# Fitting a nanobody to a RelE/ParE family toxin

The surface covered by this nanobody combined a helical stretch, bearing tyrosines and aliphatic side chains, with neighbouring loops that mixed hydrophobic and polar residues. It belonged to a type II toxin-antitoxin system RelE/ParE family toxin from Azonexus hydrophilus.

Target sequence: MKLRFLPLARVELRAATAYYKAINPELAVTFKNEALDVRKLIEQHPEAWHPVELPYRQCRFHRFPYAFIYEVLETEIIVVAVPHLMQKPGYWHDRLGL

Starting nanobody (VHH): QVKLEESGGGSVQTGGSLRLTCAASGRTFGVDMMGWFRQAPGKEREFVSGIFVMSGFTGYADSVKGRFTISRDNAKNTVDLQMNSLKPEDTAIYYCAAIMPGPGGDPSEKITYWGQGTQVTVSS

Computed backbone of the complex, before any changes:
């Protein structure tokens, strides 16, 4: 099943990566590797994680205070947000017309 | 506002050890990483070590790996840097830092709170 990021989710992922790179480049590498691992876990087990608000599910990073918010559609998986855990729950609703 | 107070700096000979402590107070909610930076005269402030508040994951600059150990005491809200096998090139002002994303958790911004700094001097 194919996974893609909404444009704003992609921006959020790049911003988080840059945030850690500005602290230390090795932290950014570690963050990117964990993002790849989380993406792989979602692709392999799309419905394994708890819904935070149907139809949207959340898979948290282990080491970093981030998560992927995603939806499982018939033919694809869409990551709609990459929140920092301090962001207001549901801030991403506006990008979806909710 | 986060307030940071460092202690434990001083002078030691090459091969010696020091333990720095940073106590955090005030509004610490939202801090995702605490750590240490250092600045030698005429150089830019550089990352030394950091610890993630939620996960306990630690990061180190290459120059200190294997010699420095960062740890956090959640009950005391303190972060310690154990510095072993010190070298003259470790001589610097060491700053405690608390790092968080921008308002509302926006990772496109980085807010850093700094301590006043503590001098570490390593002599030959």
């Amino acid at each position: 099943m194919k996974l893609r990021f909404l444009p704003l989710a992609r921006v959020e992922l790049r911003a988080a990566t840059a945030y850690y790179k500005a602290i230390n480049p090795e932290l950014a590498v570690t963050f990117k590797n964990e993002a790849l691992d989380v993406r792989k876990l979602i692709e392999q087990h799309p419905e394994a994680w708890h819904p935070v608000e149907l139809p949207y599910r959340q898979c948290r990073f282990h080491r970093f205070p981030y998560a992927f918010i995603y939806e499982v559609l018939e033919t694809e998986i869409i990551v709609v947000a990459v929140p920092h855990l301090m962001q207001k729950p549901g801030y991403w609703h506006d990008r979806l017309g909710l | 506002q986060v307030k940071l107070e460092e202690s434990g700096g001083g002078s030691v000979q090459t091969g010696g050890s020091l333990r720095l402590t940073c106590a955090a107070s005030g509004r610490t909610f939202g801090v995702d990483m605490m750590g240490w930076f250092r600045q030698a005269p005429g150089k830019e402030r550089e990352f030394v070590s950091g610890i993630f508040v939620m996960s306990g994951f630690t990061g180190y600059a290459d120059s200190v790996k294997g010699r420095f150990t960062i740890s956090r005491d959640n009950a005391k809200n303190t972060v310690d840097l154990q510095m072993n096998s010190l070298k003259p090139e470790d001589t610097a002002i060491y700053y405690c830092a608390a790092i968080m994303p921008g308002p509302g958790g926006d990772p496109s911004e980085k807010i850093t709170y700094w301590g006043q700094g503590t001098q570490v001097t390593v002599s030959s």

Residues are numbered sequentially along each chain, not by an antibody scheme. Every structure and every effect on binding was a computational judgement from a model of the interface, and none was measured. Each trial altered the working design, the best so far, and was compared with it.

## 1. D32E/G59Y

Binder D32, in CDR1, hydrogen-bonded to target Y19 and Y20 and lay against Y19 and P65. G59, in CDR2, only grazed target L27. The pair was predicted to stabilize the complex greatly and was carried forward.

E32 hydrogen-bonded to target Y20 and H84, while Y59 rested on target E26 and L27 and bonded to their backbone. A salt bridge from binder K65 to target E26 was among the contacts lost. The tyrosine plausibly filled empty space, although neither substitution was tested alone.

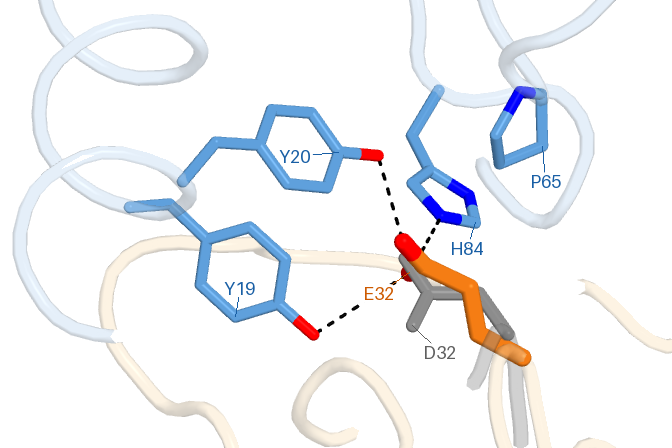
D32E beside target Y19, Y20, P65 and H84, with the old side chain gray, the new one orange and target residues blue. Here and below, any dashes link polar atoms that lie close in one sampled model; the discussion ignores those that don't recur across predictions.

## 2. P101D

In CDR3, P101 lay against target H84 and M86. With aspartate there, the nanobody was far less likely to bind, by the model. No reliable pose emerged. Losing proline's rigidity or placing a charge in a close-packed site could have been responsible.

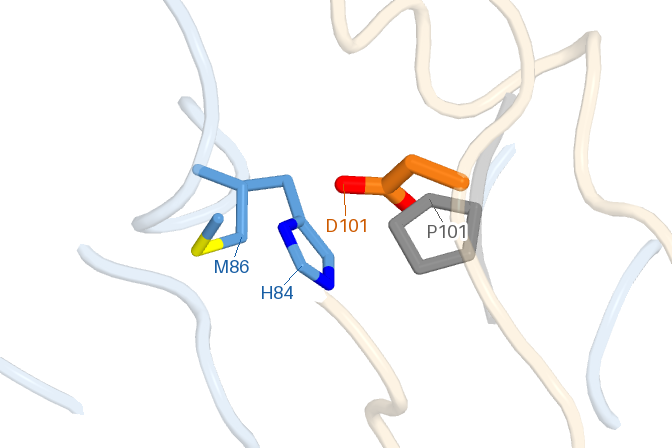
P101D beside target H84 and M86.

## 3. E32D/S108G

Binder E32 bonded to target Y20 and H84 and touched P65, whereas S108, in CDR3, had no consistent partner. These substitutions were predicted to stabilize the complex, and both entered the working design.

The restored D32 hydrogen-bonded to target Y19, Y20 and H84, and G108 skimmed the target helix around A15 and A22. Binder M54 also gained contacts with target P65 and M86. The shorter acid may have fitted its polar partners better, or glycine may have let CDR3 settle closer.

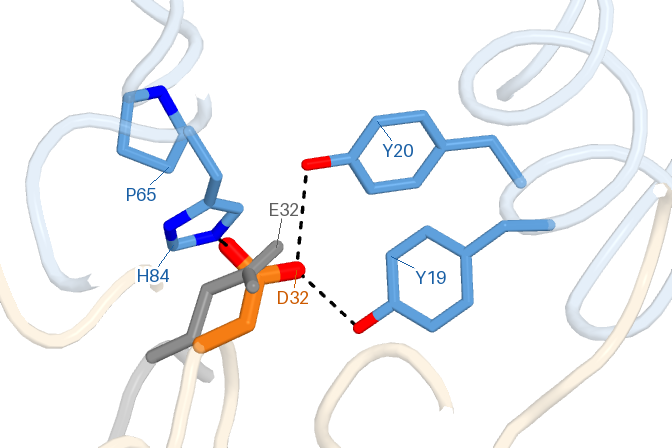
E32D among target Y19, Y20, P65 and H84.

## 4. M54F

M54, in CDR2, nestled against target P65, L85 and M86. Phenylalanine was predicted to destabilize the complex severely. It still reached L85 and M86 but not P65, and binder F52 parted from target L27. A flexible methionine probably followed this surface better than a rigid ring.

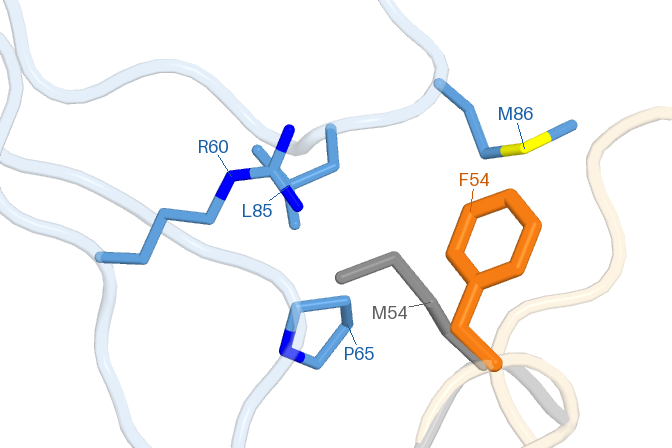
M54F near target R60, P65, L85 and M86.

## 5. V31A/I99L

V31, in CDR1, brushed target M86, while I99, in CDR3, sat against target Y19 and I23. The model rated the variant much less likely to bind and could not place it with confidence. Altered branching at the more engaged position 99 was a plausible cause, but V31A could not be excluded.

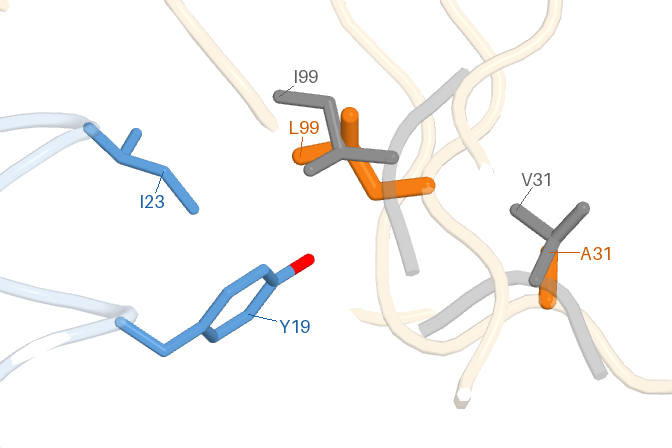
I99L and V31A, with target Y19 and I23.

## 6. F57D

The ring of F57, in CDR2, leaned on target R63 and F64. A large destabilization was predicted for aspartate. D57 made only glancing contact with target H62 and R63. Binder S55 lost its hydrogen bond to the R63 backbone, although the backbone of binder T58 gained one to R63. An acid near arginine apparently could not replace aromatic packing.

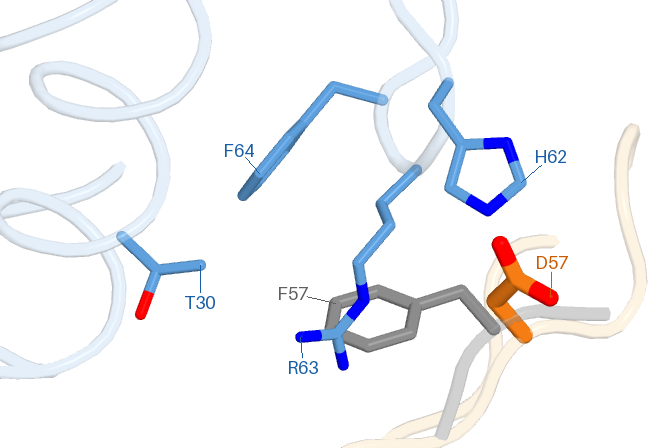
F57D near target T30, H62, R63 and F64.

## 7. K110D

K110, in CDR3, stretched along target Y19, A22 and I23. Aspartate made binding far less likely, by the model, and left no dependable pose. Lysine's long hydrocarbon stem presumably suited this nonpolar patch better than a short side chain ending in a carboxylate.

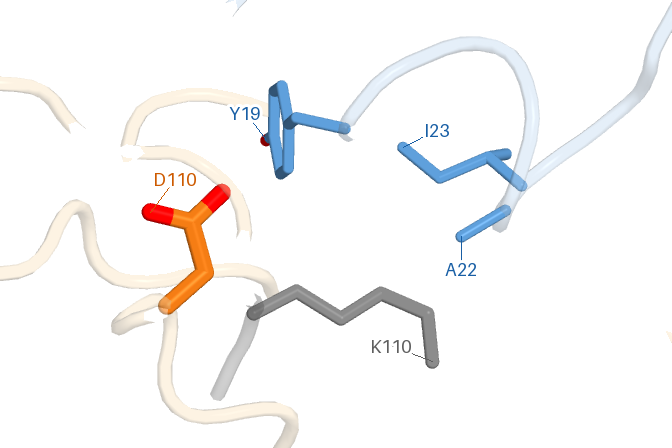
K110D laid onto the earlier design's pose, beside target Y19, A22 and I23.

## 8. G30Y

G30, in CDR1, lay just within reach of target M86 and Q87. Tyrosine was predicted to destabilize the complex strongly. It touched the same residues just as lightly, so the contacts did not explain the result. The loop may have needed a backbone shape that favors glycine.

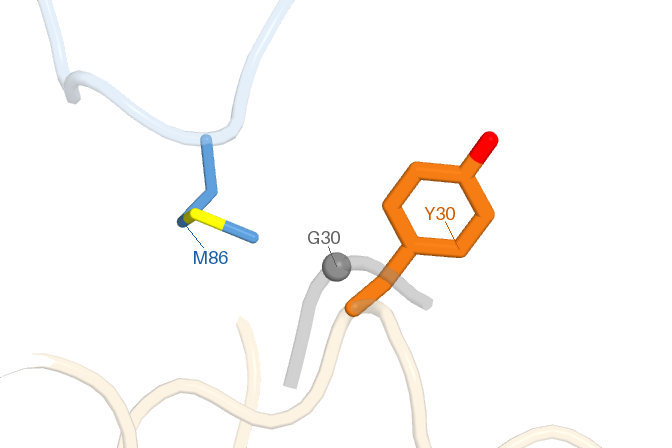
G30Y near target M86.

## 9. S55T

S55, in CDR2, hydrogen-bonded to the backbone of target R63. With threonine, the nanobody was more likely to bind, by the model, and the substitution was kept.

T55 preserved that bond and added packing against target R63 and P65, while binder F57 regained contact with target T30. The extra methyl group probably improved the fit without displacing the hydroxyl.

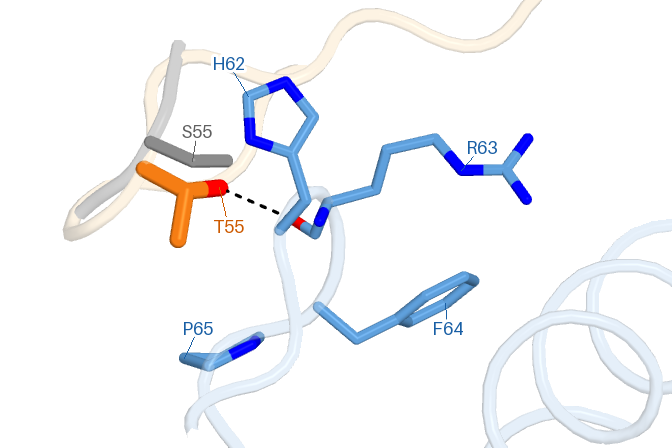
S55T against target H62, R63, F64 and P65.

## 10. F57W/G108L

Binder F57 contacted target T30, R63 and F64, and G108 lightly touched target A15, A18, Y19 and A22. Enlarging both was predicted to destabilize the complex.

W57 additionally reached target L27, and L108 pressed on target A15. However, binder M33 lost target I23 and L27, and binder K110 lost I23. Either bulky residue may have made its new contacts at the expense of existing ones.

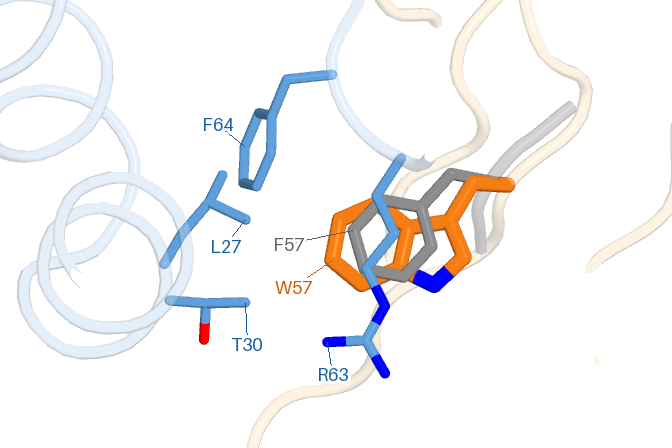
F57W beside target L27, T30, R63 and F64.

## 11. D32V/Y59L

Binder D32 bonded to target Y19, Y20 and H84, while Y59 covered target E26 and L27 and bonded to the E26 backbone. By the model, the variant was far less likely to bind. Its placement was uncertain. Neither new side chain could form hydrogen bonds, a likely cost that could not be divided between them.

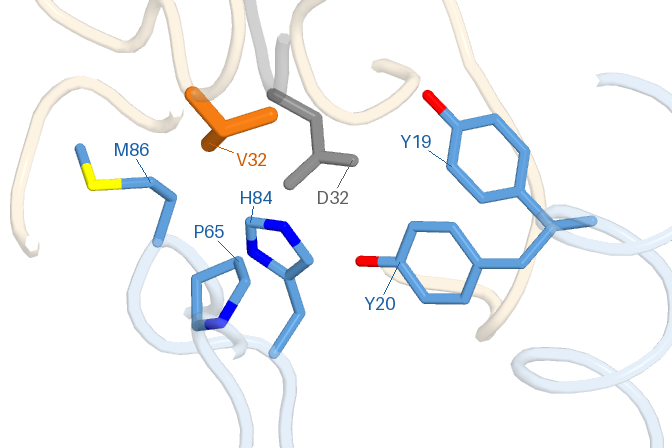
D32V among target Y19, Y20, P65 and H84.

## 12. K110L/T112I

Binder K110 rested on target Y19, A22 and I23, whereas T112, also in CDR3, made no lasting contact. Predicted stability was about the same, and the working design was retained. L110 touched only Y19, and I112 found no steady partner. Leucine seemed an adequate stand-in for lysine's stem.

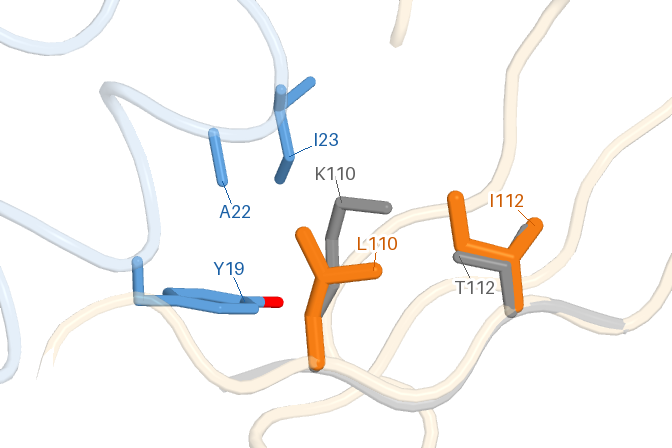
K110L and T112I, with target Y19, A22 and I23.

## 13. G105K

G105, in CDR3, grazed target A15. The lysine variant was about as likely to bind, by the model, and was not adopted. K105 had no persistent contact with the target, suggesting that it pointed into solvent.

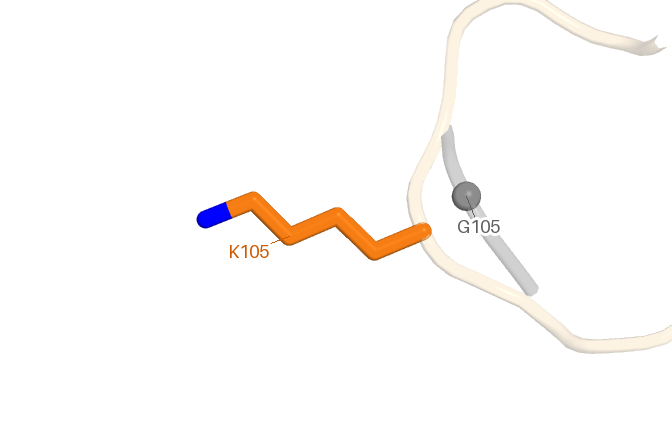
G105K, with no target residue close enough to be drawn.

## 14. K110L

Binder K110, lying across target Y19, A22 and I23, was now replaced alone. Predicted stability was essentially unchanged, and lysine stayed. L110 contacted Y19 and A22, while binder M33 lost target L27. Set beside K110D, this suggested that the position needed nonpolar surface more than positive charge.

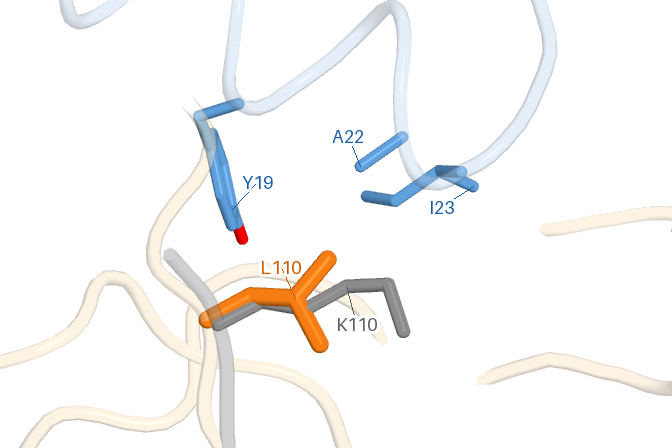
K110L beside target Y19, A22 and I23.

## 15. D32S/F57L

Binder D32 linked target Y19, Y20 and H84, and F57 lay on target T30, R63 and F64. The smaller pair was predicted to destabilize the complex greatly. No trustworthy pose was found. Serine may have been unable to sustain the polar network, and leucine may have covered too little surface, but their effects were not separated.

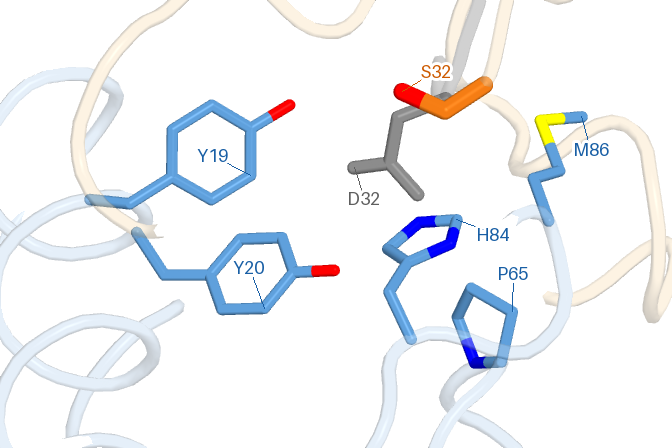
D32S laid onto the earlier design's pose, near target Y19, Y20, P65 and H84.

## 16. F52I/T55Y

F52, in CDR2, sat among target Y20, L27, F64 and P65. Binder T55 bonded to the target R63 backbone and touched R63 and P65. The model judged this variant less likely to bind.

I52 kept only F64 and P65. Y55 spread over target H62 through P65 but lacked the backbone bond. Its broader contact apparently did not offset what was lost at one or both positions.

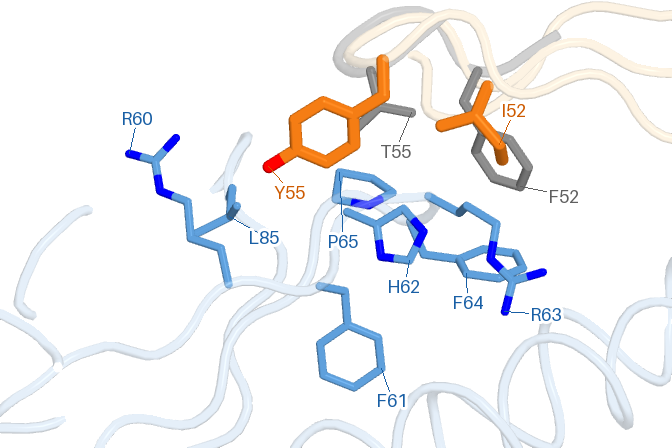
T55Y and F52I near target H62, R63, F64 and P65.

## 17. D32W/K110Y

Binder D32 and K110 both touched target Y19, with D32 also bonding to target Y20 and H84 and K110 reaching A22 and I23. Severe destabilization was predicted for the two aromatics, and the model settled on no clear arrangement. Crowding around Y19 or loss of the aspartate's hydrogen bonds could have accounted for this.

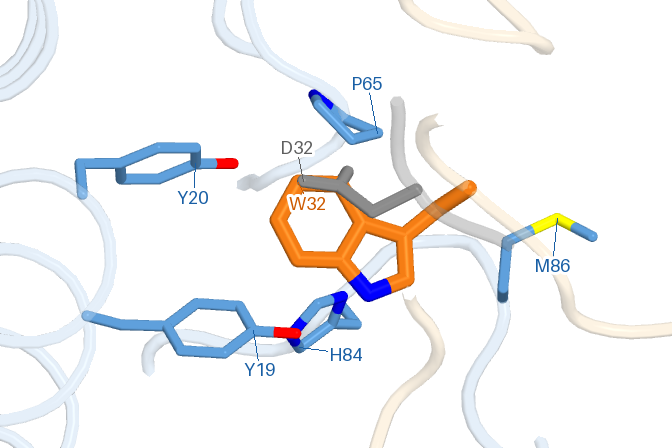
D32W among target Y19, Y20, P65 and H84.

## 18. G30S/T55H

Binder G30 brushed target M86, while T55 held the target R63 backbone and lay against R63 and P65. Binding became much less likely, by the model.

S30 had no steady contact, H55 retained only P65, and binder F52 and F57 both lost packing. Histidine may have unsettled CDR2, although the G30Y result suggested that removing glycine could also have contributed.

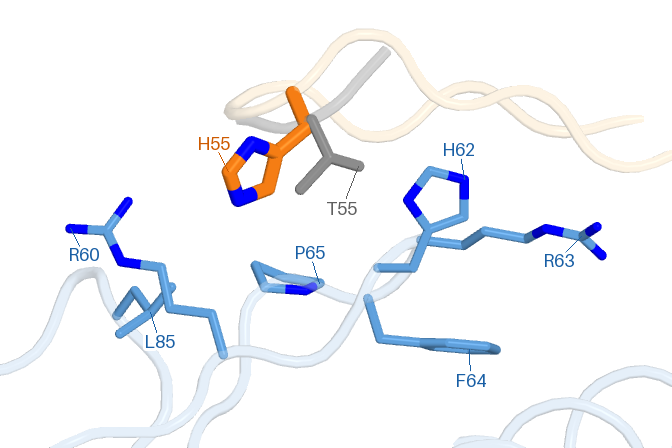
T55H near target H62, R63, F64 and P65.

## 19. F52Y/E109D

Binder F52 contacted target Y20, L27, F64 and P65, whereas E109, in CDR3, scarcely reached target Y19. The pair was predicted to destabilize the complex greatly and gave no reliable pose. Burying a hydroxyl in the hydrophobic site around F52 was a plausible cause, though E109D was not tested alone.

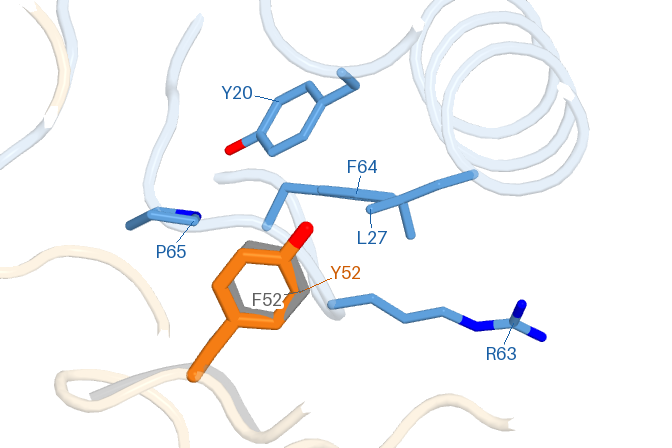
F52Y among target Y20, L27, F64 and P65.

## The resulting design and what the target favored

The best design came from trial 9. It differed from the start by S55T/G59Y/S108G, since position 32 had returned to aspartate. By the model, it was far more likely to bind than the starting nanobody, and its interface was predicted with confidence.

Final nanobody: QVKLEESGGGSVQTGGSLRLTCAASGRTFGVDMMGWFRQAPGKEREFVSGIFVMTGFTYYADSVKGRFTISRDNAKNTVDLQMNSLKPEDTAIYYCAAIMPGPGGDPGEKITYWGQGTQVTVSS

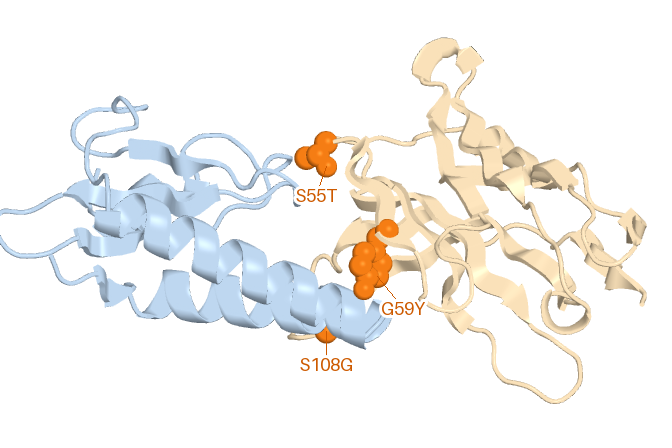
The whole final complex, with the target pale blue, the binder pale orange and side chains that differ from the start as orange spheres.

The predictions favored an acid at binder position 32, where aspartate hydrogen-bonded to target Y19, Y20 and H84. In CDR2, they favored phenylalanines at 52 and 57 around target F64, and a flexible methionine at 54 against target P65, L85 and M86. Binder T55 and Y59 each combined packing with a hydrogen bond to the target backbone, although only threonine's benefit was isolated.

Along the target helix, the favored design placed I99, P101 and a side chain with hydrocarbon reach at 110, where lysine and leucine served about equally. It had glycines at 30 and 108, while positions 105 and 112 tolerated the substitutions tried. The predictions argued against aspartate at the packing positions 57, 101 and 110, against combinations that gave up the hydrogen bonds at 32 or 55, and against added bulk that gained contacts by displacing those of its neighbours.